Designing a minibinder against the GntR-family regulator YhcF

The surface this binder covers is built from short helices, a pair of strands and their connecting loops. It is mostly polar, with several arginines among glutamines and glutamates. It belongs to YhcF, a bacterial DNA-binding transcriptional regulator of the GntR family, and the binder is a helical protein of 90 residues. All structures and changes in binding described here come from computation, and none from measurement.

Target sequence: MKIEFDEKRPIYLQIMKAIKQEIATANLKKGDKLPSVREMAEILKVNPNTVQRAYQELEREQITYTQRGMGTFITNDVQKLKSLKKEMAIELVTFFVNEIKNLGFKTEEIIEIVKESLEREVK

Starting binder: GKVVDDDDLDFIYKVAEKLLINDEVDADDLREFARIARSVKRTGRLSEADAATLDRLAEKYKGSKGPFEEEFFKANPAKAEAFEAYQALQ

Predicted structure:
Amino acid sequence: MKIEFDEKRPIYLQIMKAIKQEIATANLKKGDKLPSVREMAEILKVNPNTVQRAYQELEREQITYTQRGMGTFITNDVQKLKSLKKEMAIELVTFFVNEIKNLGFKTEEIIEIVKESLEREVK
Amino acid sequence: GKVVDDDDLDFIYKVAEKLLINDEVDADDLREFARIARSVKRTGRLSEADAATLDRLAEKYKGSKGPFEEEFFKANPAKAEAFEAYQALQ
Repeated sequence: MKIEFDEKRPIYLQIMKAIKQEIATANLKKGDKLPSVREMAEILKVNPNTVQRAYQELEREQITYTQRGMGTFITNDVQKLKSLKKEMAIELVTFFVNEIKNLGFKTEEIIEIVKESLEREVK
Repeated sequence: GKVVDDDDLDFIYKVAEKLLINDEVDADDLREFARIARSVKRTGRLSEADAATLDRLAEKYKGSKGPFEEEFFKANPAKAEAFEAYQALQ
């Protein structure tokens, strides 16, 4: 996992988003163990307390759980993971729609742009 | 006591945050955490009694919410000792 951090936004939120993206793309699956705080801090080249904050927030959201002596794991709650993926997709679509509308495109035009783009990717 | 590995440290970090961000944290719990953290730093080991204490603190403060702000913790006399002990472990 590699993140190009935006220094104007909290680093721990960006770490959380990156982990959620790994879950959404199935690079991290239910029950998978996350690297330790120290290991992740080394991978990302960030302060360990920043990683620890991200891990605590993920657990507060019930995306992960921590077992003493064993580490931090992706939840086994499949419905939680499906909900997360859908929420992230909705956020992306909402951002896209708003940006395209600012360019002056109408709803039907936006639909056609998305449709054409998807058809091009299949090819 | 057990030799502390990175996964044990991650649990200790979790407890530290729960205590530090809680505005109603018991001062005795902060001191007890600090003692445990310093003992782990000095010895590399976590006794069964101290592990049980960390489990109790994790449960007692599981609902803690708040910003993690180092300057605030340093400036708060009740939290400064626990914060310094936590930092020394990292």

At the start, the binder's first helix lies across the site, supported by helix 3, a loop and the C-terminal end. Each round makes one or more swaps in the best design so far, called the parent, and is compared with it.

Round 1. What does F68D do in the binder's loop? Result: predicted affinity decreases, and the parent stays. The binder's Phe68 rests against the target's Arg53, whereas the aspartate variant has no reliable placement. An acid might seem a natural partner for arginine, but the loss suggests that a broad ring serves better here.

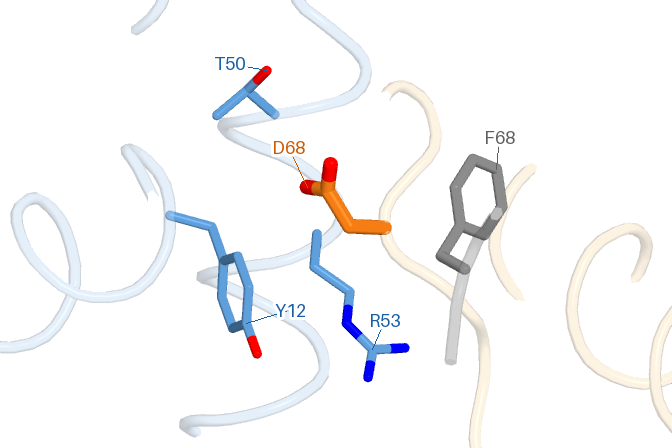
F68D laid onto the parent's pose near target Tyr12, Thr50 and Arg53, with the old side chain gray, the new one orange and target residues blue. Dashes in these pictures mark polar contacts in a single prediction; the text goes by what most predictions agree on, which may be fewer bonds.

Round 2. How does D10S fare in the first helix? Result: the swap decreases predicted affinity and is dropped. The binder's Asp10 lies against target Ser36 and Val37 and hydrogen-bonds to the Val37 backbone. With serine, the binding arrangement becomes uncertain. Serine can form hydrogen bonds too, but probably lacks the reach or charge for this one.

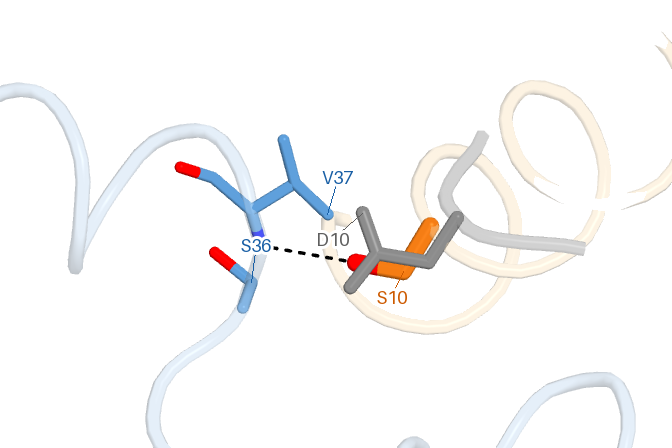
D10S beside target Ser36 and Val37.

Round 3. What follows from K2L, near the binder's N-terminus? Result: predicted affinity decreases, so lysine stays. The binder's Lys2 only grazes target Gly69, yet the leucine variant cannot be positioned with confidence. So faint a contact does not explain the loss.

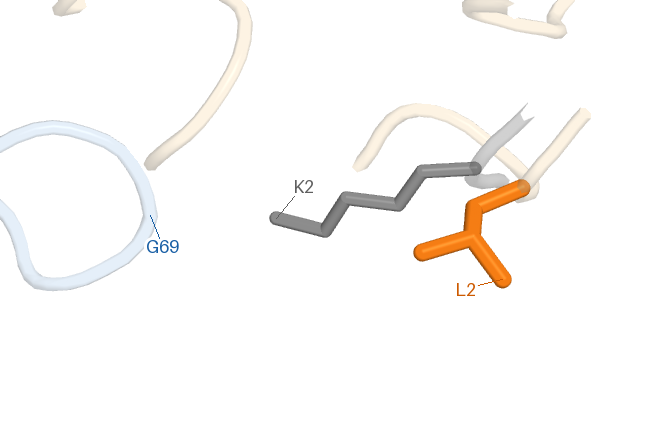
K2L near target Gly69.

Round 4. What happens with Y13L in the first helix? Result: predicted affinity is essentially unchanged, and the parent is retained. The binder's Tyr13 touches target Val37 and Gln52, with a backbone hydrogen bond to the latter. Leucine keeps only the packing on Gln52, and binder Asp7 slips off target Gly69. The aromatic ring appears dispensable.

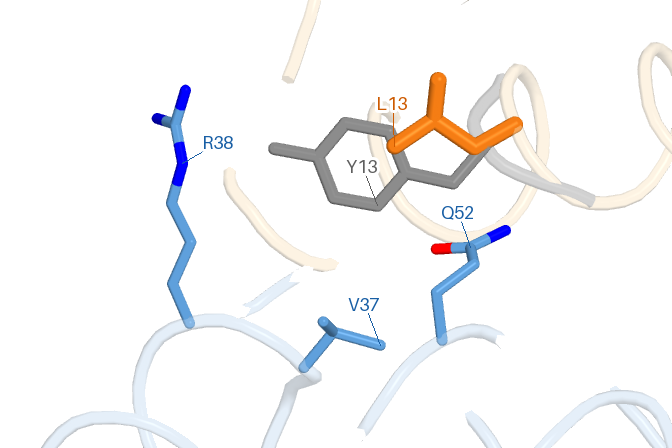
Y13L among target Val37, Arg38 and Gln52.

Round 5. And Y13R, at the same position? Result: this time predicted affinity decreases, and the swap is set aside. No dependable complex emerges to replace tyrosine's contacts with target Val37 and Gln52. Since leucine is tolerated, the likely difficulty is placing a positive charge beside a valine and near the target's Arg38.

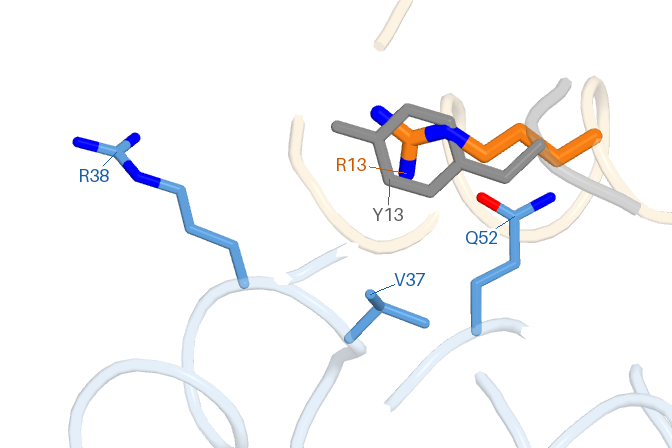
Y13R with target Val37, Arg38 and Gln52.

Round 6. What does D55A do in helix 3? Result: a decrease in predicted affinity leaves the parent in place. The binder's Asp55 packs against the target's Arg68 and forms a salt bridge with it. Alanine cannot make that charge pair, which plausibly explains why the variant's pose is uncertain.

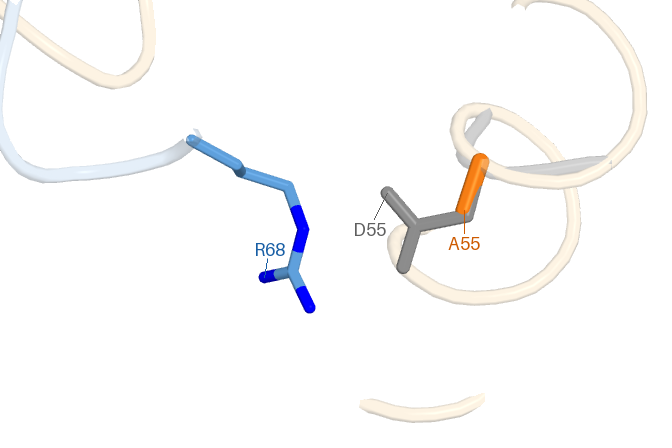
D55A laid onto the parent's pose beside target Arg68.

Round 7. What comes of K14S + A51G + F68Y? Result: predicted affinity increases, and this becomes the parent. At binder position 14, a salt bridge to target Glu59 gives way to a serine that hydrogen-bonds to Glu59 and touches Thr66. Binder Gly51 makes a backbone hydrogen bond to target Arg68, which alanine only brushed, while Tyr68 sits more loosely on target Arg53 than phenylalanine did. Binder Phe11 also gains contact with target Thr66 and Gln67. Smaller side chains may let the binder settle nearer the strands, but no single swap can take the credit.

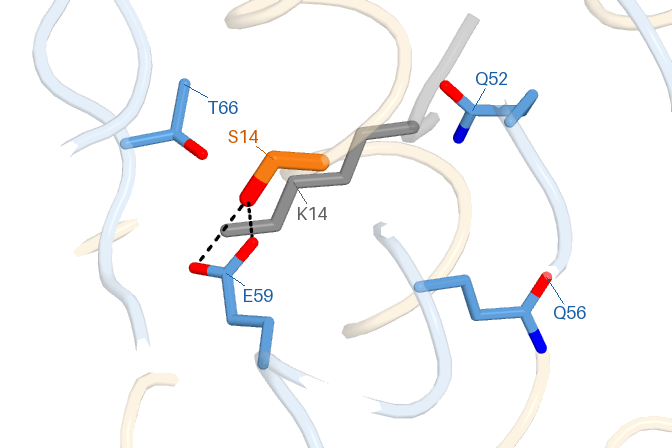
K14S with target Gln52, Gln56, Glu59 and Thr66.

Round 8. How does the binder respond to D10N + E17N + G66E? Result: predicted affinity decreases sharply, and all three are discarded. In the parent, Asp10 bonds to the target's Val37 backbone, Glu17 touches target Gln56, and Gly66 makes a backbone hydrogen bond to target Arg60. The variant has no trustworthy pose. Losing the charge at position 10 is a suspect, given round 2, though the effects cannot be separated.

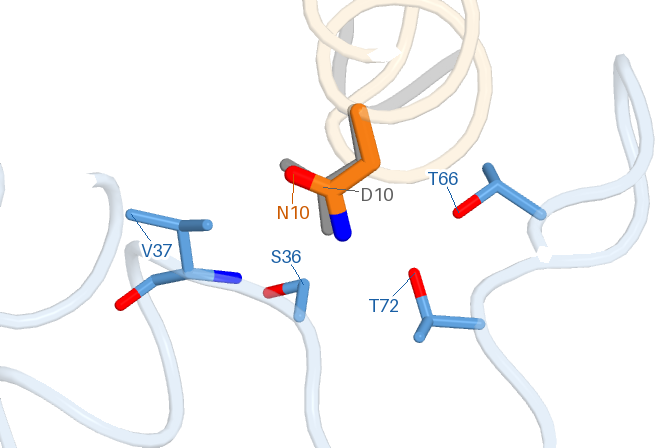
D10N with target Ser36, Val37, Thr66 and Thr72.

Round 9. What about F11L, in the first helix? Result: there is a large decrease in predicted affinity, so phenylalanine stays. The binder's Phe11 spreads over target Thr66, Gln67 and Arg68, and with leucine the docking is unresolved. Both residues are hydrophobic, so the ring's flat face probably matters, perhaps through its attraction to arginine.

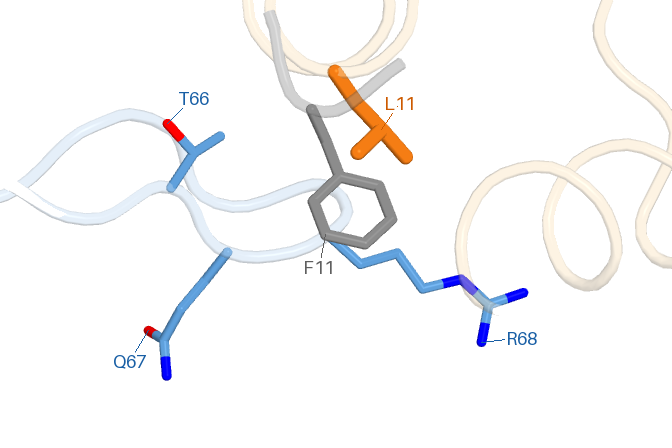
F11L beside target Thr66, Gln67 and Arg68.

Round 10. Where does Y13T + K18Y + G51E lead? Result: predicted affinity decreases steeply, and the parent stands. The swaps alter the binder's Tyr13 on target Gln52, remove Lys18 and its salt bridge to target Glu59, and add bulk at Gly51, whose backbone bonds to target Arg68. Any of these could contribute, and the variant's placement is too doubtful to tell.

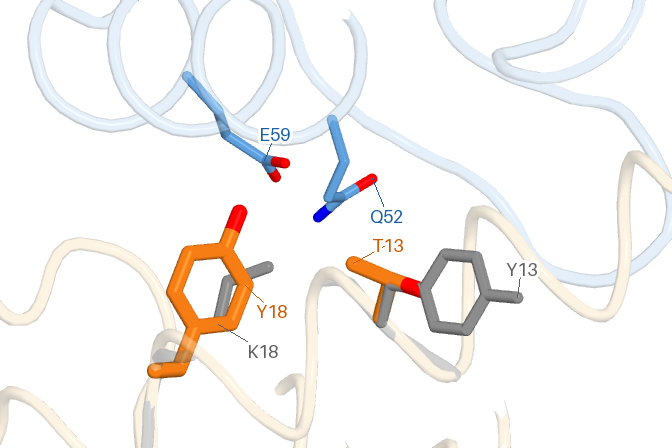
Y13T and K18Y laid onto the parent's pose, with target Gln52 and Glu59.

Round 11. What is the effect of F11Y + K65S + Q90L? Result: an increase in predicted affinity makes this the new parent. Binder Tyr11 keeps a ring on target Arg68, though it loses Thr66 and Gln67. Position 65 has no lasting target contact before or after. Binder Leu90 packs against target Asn49 and Gln52, which glutamine only skimmed. Meanwhile binder Asp6 gains a hydrogen bond to target Ser36 and loses its salt bridge to Arg38. Closer packing at the tail is a plausible cause, but is not tested alone.

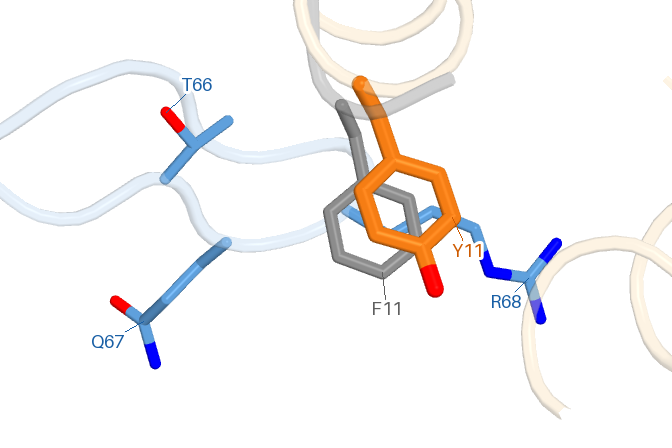
F11Y with target Thr66, Gln67 and Arg68.

Round 12. How does Y13R + E17V + Y86H compare? Result: predicted affinity decreases greatly, and none is kept. Binder Arg13 and Val17 touch the same target residues as their predecessors, and His86 adds a hydrogen bond to target Gln52. However, binder Leu9 and Leu89 lose target Arg38, and Leu90 loses Asn49. Arg13 may be disturbing this corner, in keeping with round 5, though the other swaps could share the blame.

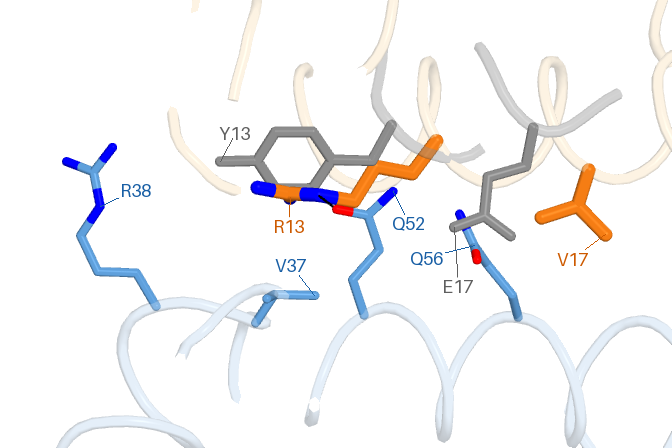
Y13R and E17V with target Val37, Arg38, Gln52 and Gln56.

Round 13. What does L89K do in the binder's last helix? Result: the swap greatly decreases predicted affinity and is dropped. The binder's Leu89 hydrogen-bonds through its backbone to target Arg38. Lysine has the same backbone, yet yields no well-defined complex. Its charge may be repelled by the arginine, or leucine may be needed to hold the helix in position.

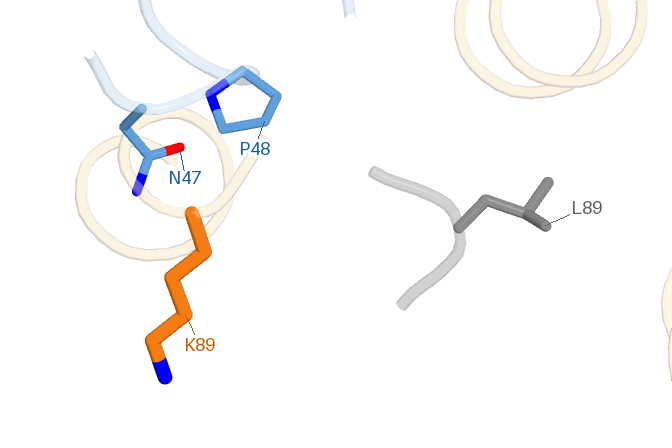
L89K laid onto the parent's pose near target Asn47 and Pro48.

Round 14. What happens with E17F in the first helix? Result: predicted affinity increases, and the swap is carried forward. In the parent, Glu17 touches target Gln56 but no longer has the starting design's salt bridge to Arg53. Phenylalanine reaches both Gln56 and Arg60, and binder Tyr86 now packs on target Gln52. The benefit could come from added packing or from removing an unpaired charge.

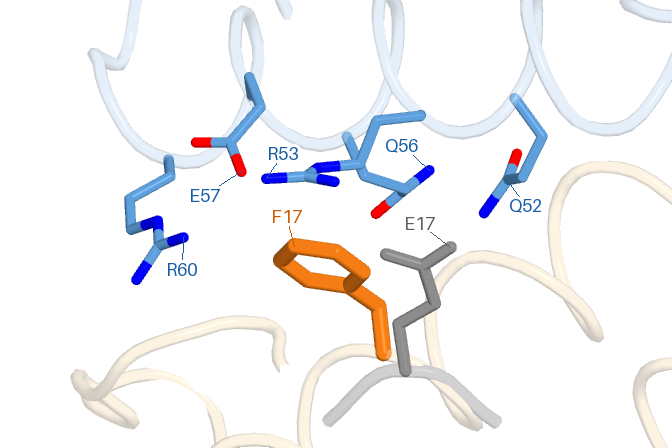
E17F among target Gln52, Arg53, Gln56, Glu57 and Arg60.

Round 15. What, then, of F17G? Result: predicted affinity increases again, and the glycine variant becomes the parent. Binder Gly17 gives up target Arg60 and hardly meets Gln56. Instead, binder Tyr68 packs on Gln56 and makes a backbone hydrogen bond to target Arg53. The ring at position 17 is evidently not required. Both swaps here remove the acid, and glycine may additionally make room for the loop.

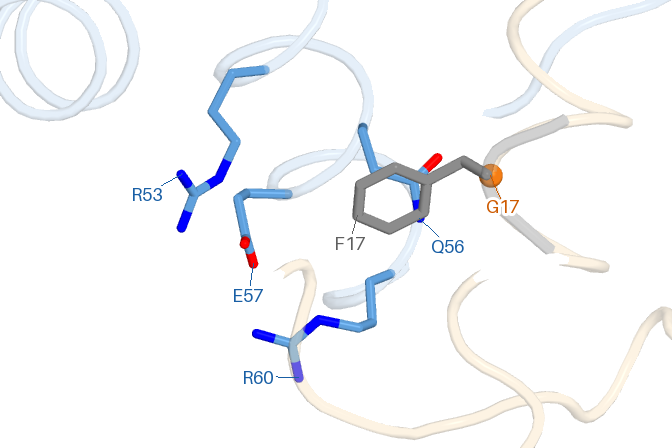
F17G with target Arg53, Gln56, Glu57 and Arg60.

Round 16. What follows from D28A + S39R + F72S, in helices 2 and 4? Result: predicted affinity holds about level, and the parent is kept. None of these binder positions is in steady contact with the target before or after, which fits the lack of effect.

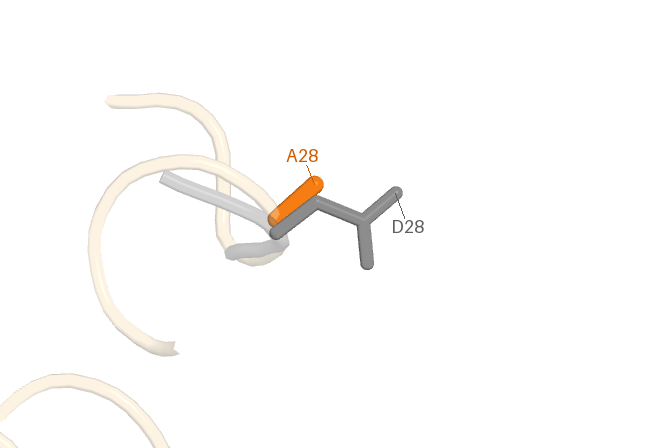
D28A, with no target residue near enough to be drawn.

Round 17. How does L9D + D10Q + Y68H fare? Result: a large decrease in predicted affinity leaves the parent unchanged. Binder Asp9 trades leucine's packing on target Arg38 for a salt bridge. Gln10 keeps the aspartate's contacts and adds a hydrogen bond to target Thr72, while His68 adds one to target Arg53 but leaves Gln56. The contacts do not clearly explain the loss. New polar bonds may fail to repay the lost packing and the cost of shedding water.

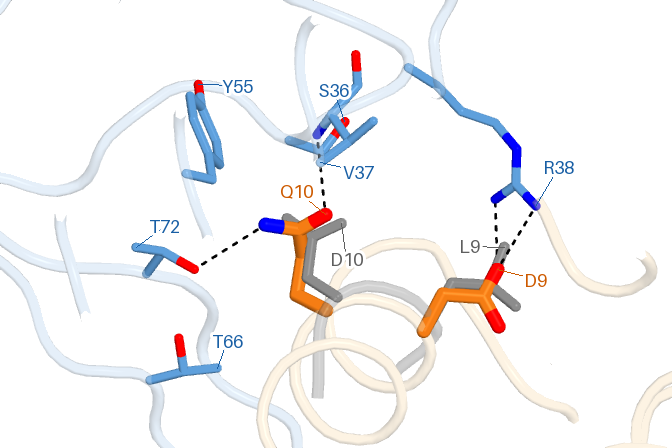
D10Q and L9D with target Ser36, Val37, Arg38, Tyr55, Thr66 and Thr72.

Round 18. What does D10A + E69D + L90K bring? Result: predicted affinity decreases sharply, and the swaps are not adopted. Binder Ala10 loses target Ser36 and Val37, and Asp69 loses glutamate's faint touch on target Arg53. Binder Lys90 hydrogen-bonds to target Asn49 but abandons Pro48 and Gln52. Despite a few new bonds elsewhere, binder Leu9 and Leu89 also release target Arg38. The damage probably comes from several places.

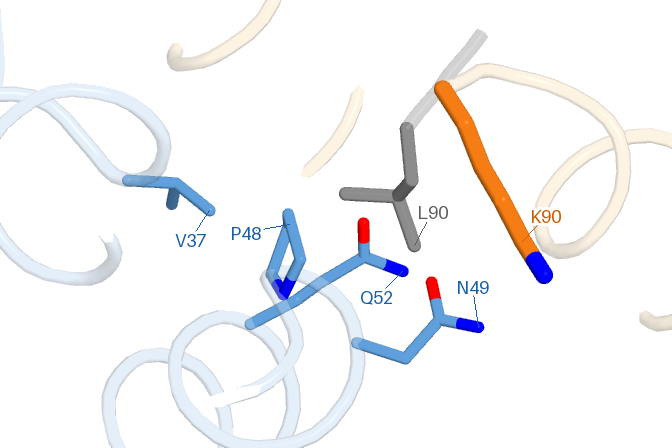
L90K with target Val37, Pro48, Asn49 and Gln52.

The best design is the one from round 15, carrying F11Y + K14S + E17G + A51G + K65S + F68Y + Q90L. Its predicted affinity is far higher than the starting binder's, and its interface is modelled with confidence.

Final binder: GKVVDDDDLDYIYSVAGKLLINDEVDADDLREFARIARSVKRTGRLSEADGATLDRLAEKYKGSSGPYEEEFFKANPAKAEAFEAYQALL

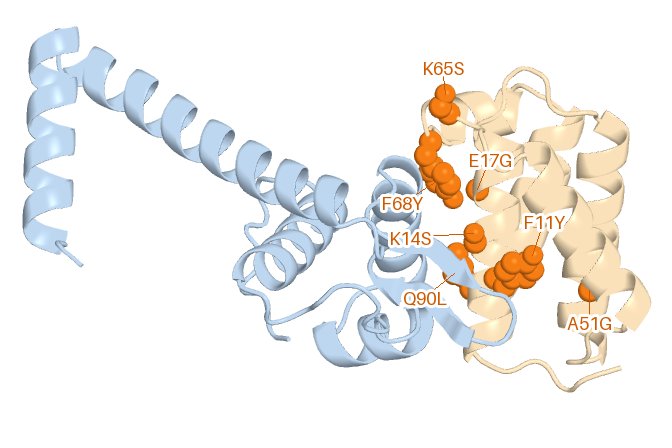
The final complex, with the target pale blue, the binder pale orange and side chains that differ from the start as orange spheres.

What does this target want from a binder? The predictions favor acids at particular sites: binder Asp10 at the target's Val37 backbone and Asp55 against its Arg68. Binder Asp7 and Lys18 also pair with target Lys33 and Glu59, though neither is tested alone. Aromatic rings are favored at binder position 11, on target Arg68, and position 68, on target Arg53.

The best model has small residues at binder positions 14, 17 and 51, with direct evidence only for 17. Position 13 accepts tyrosine or leucine. Leucines at 9, 89 and 90 line the target's Arg38, Pro48, Asn49 and Gln52, although only Leu89 is tested by itself.

The predictions argue against replacing Asp10 or Asp55, removing the ring at 11 or 68, putting leucine at 2, and adding positive charge at 13 or 89. Even on this polar surface, they favor a close fit over simply adding hydrogen bonds and salt bridges.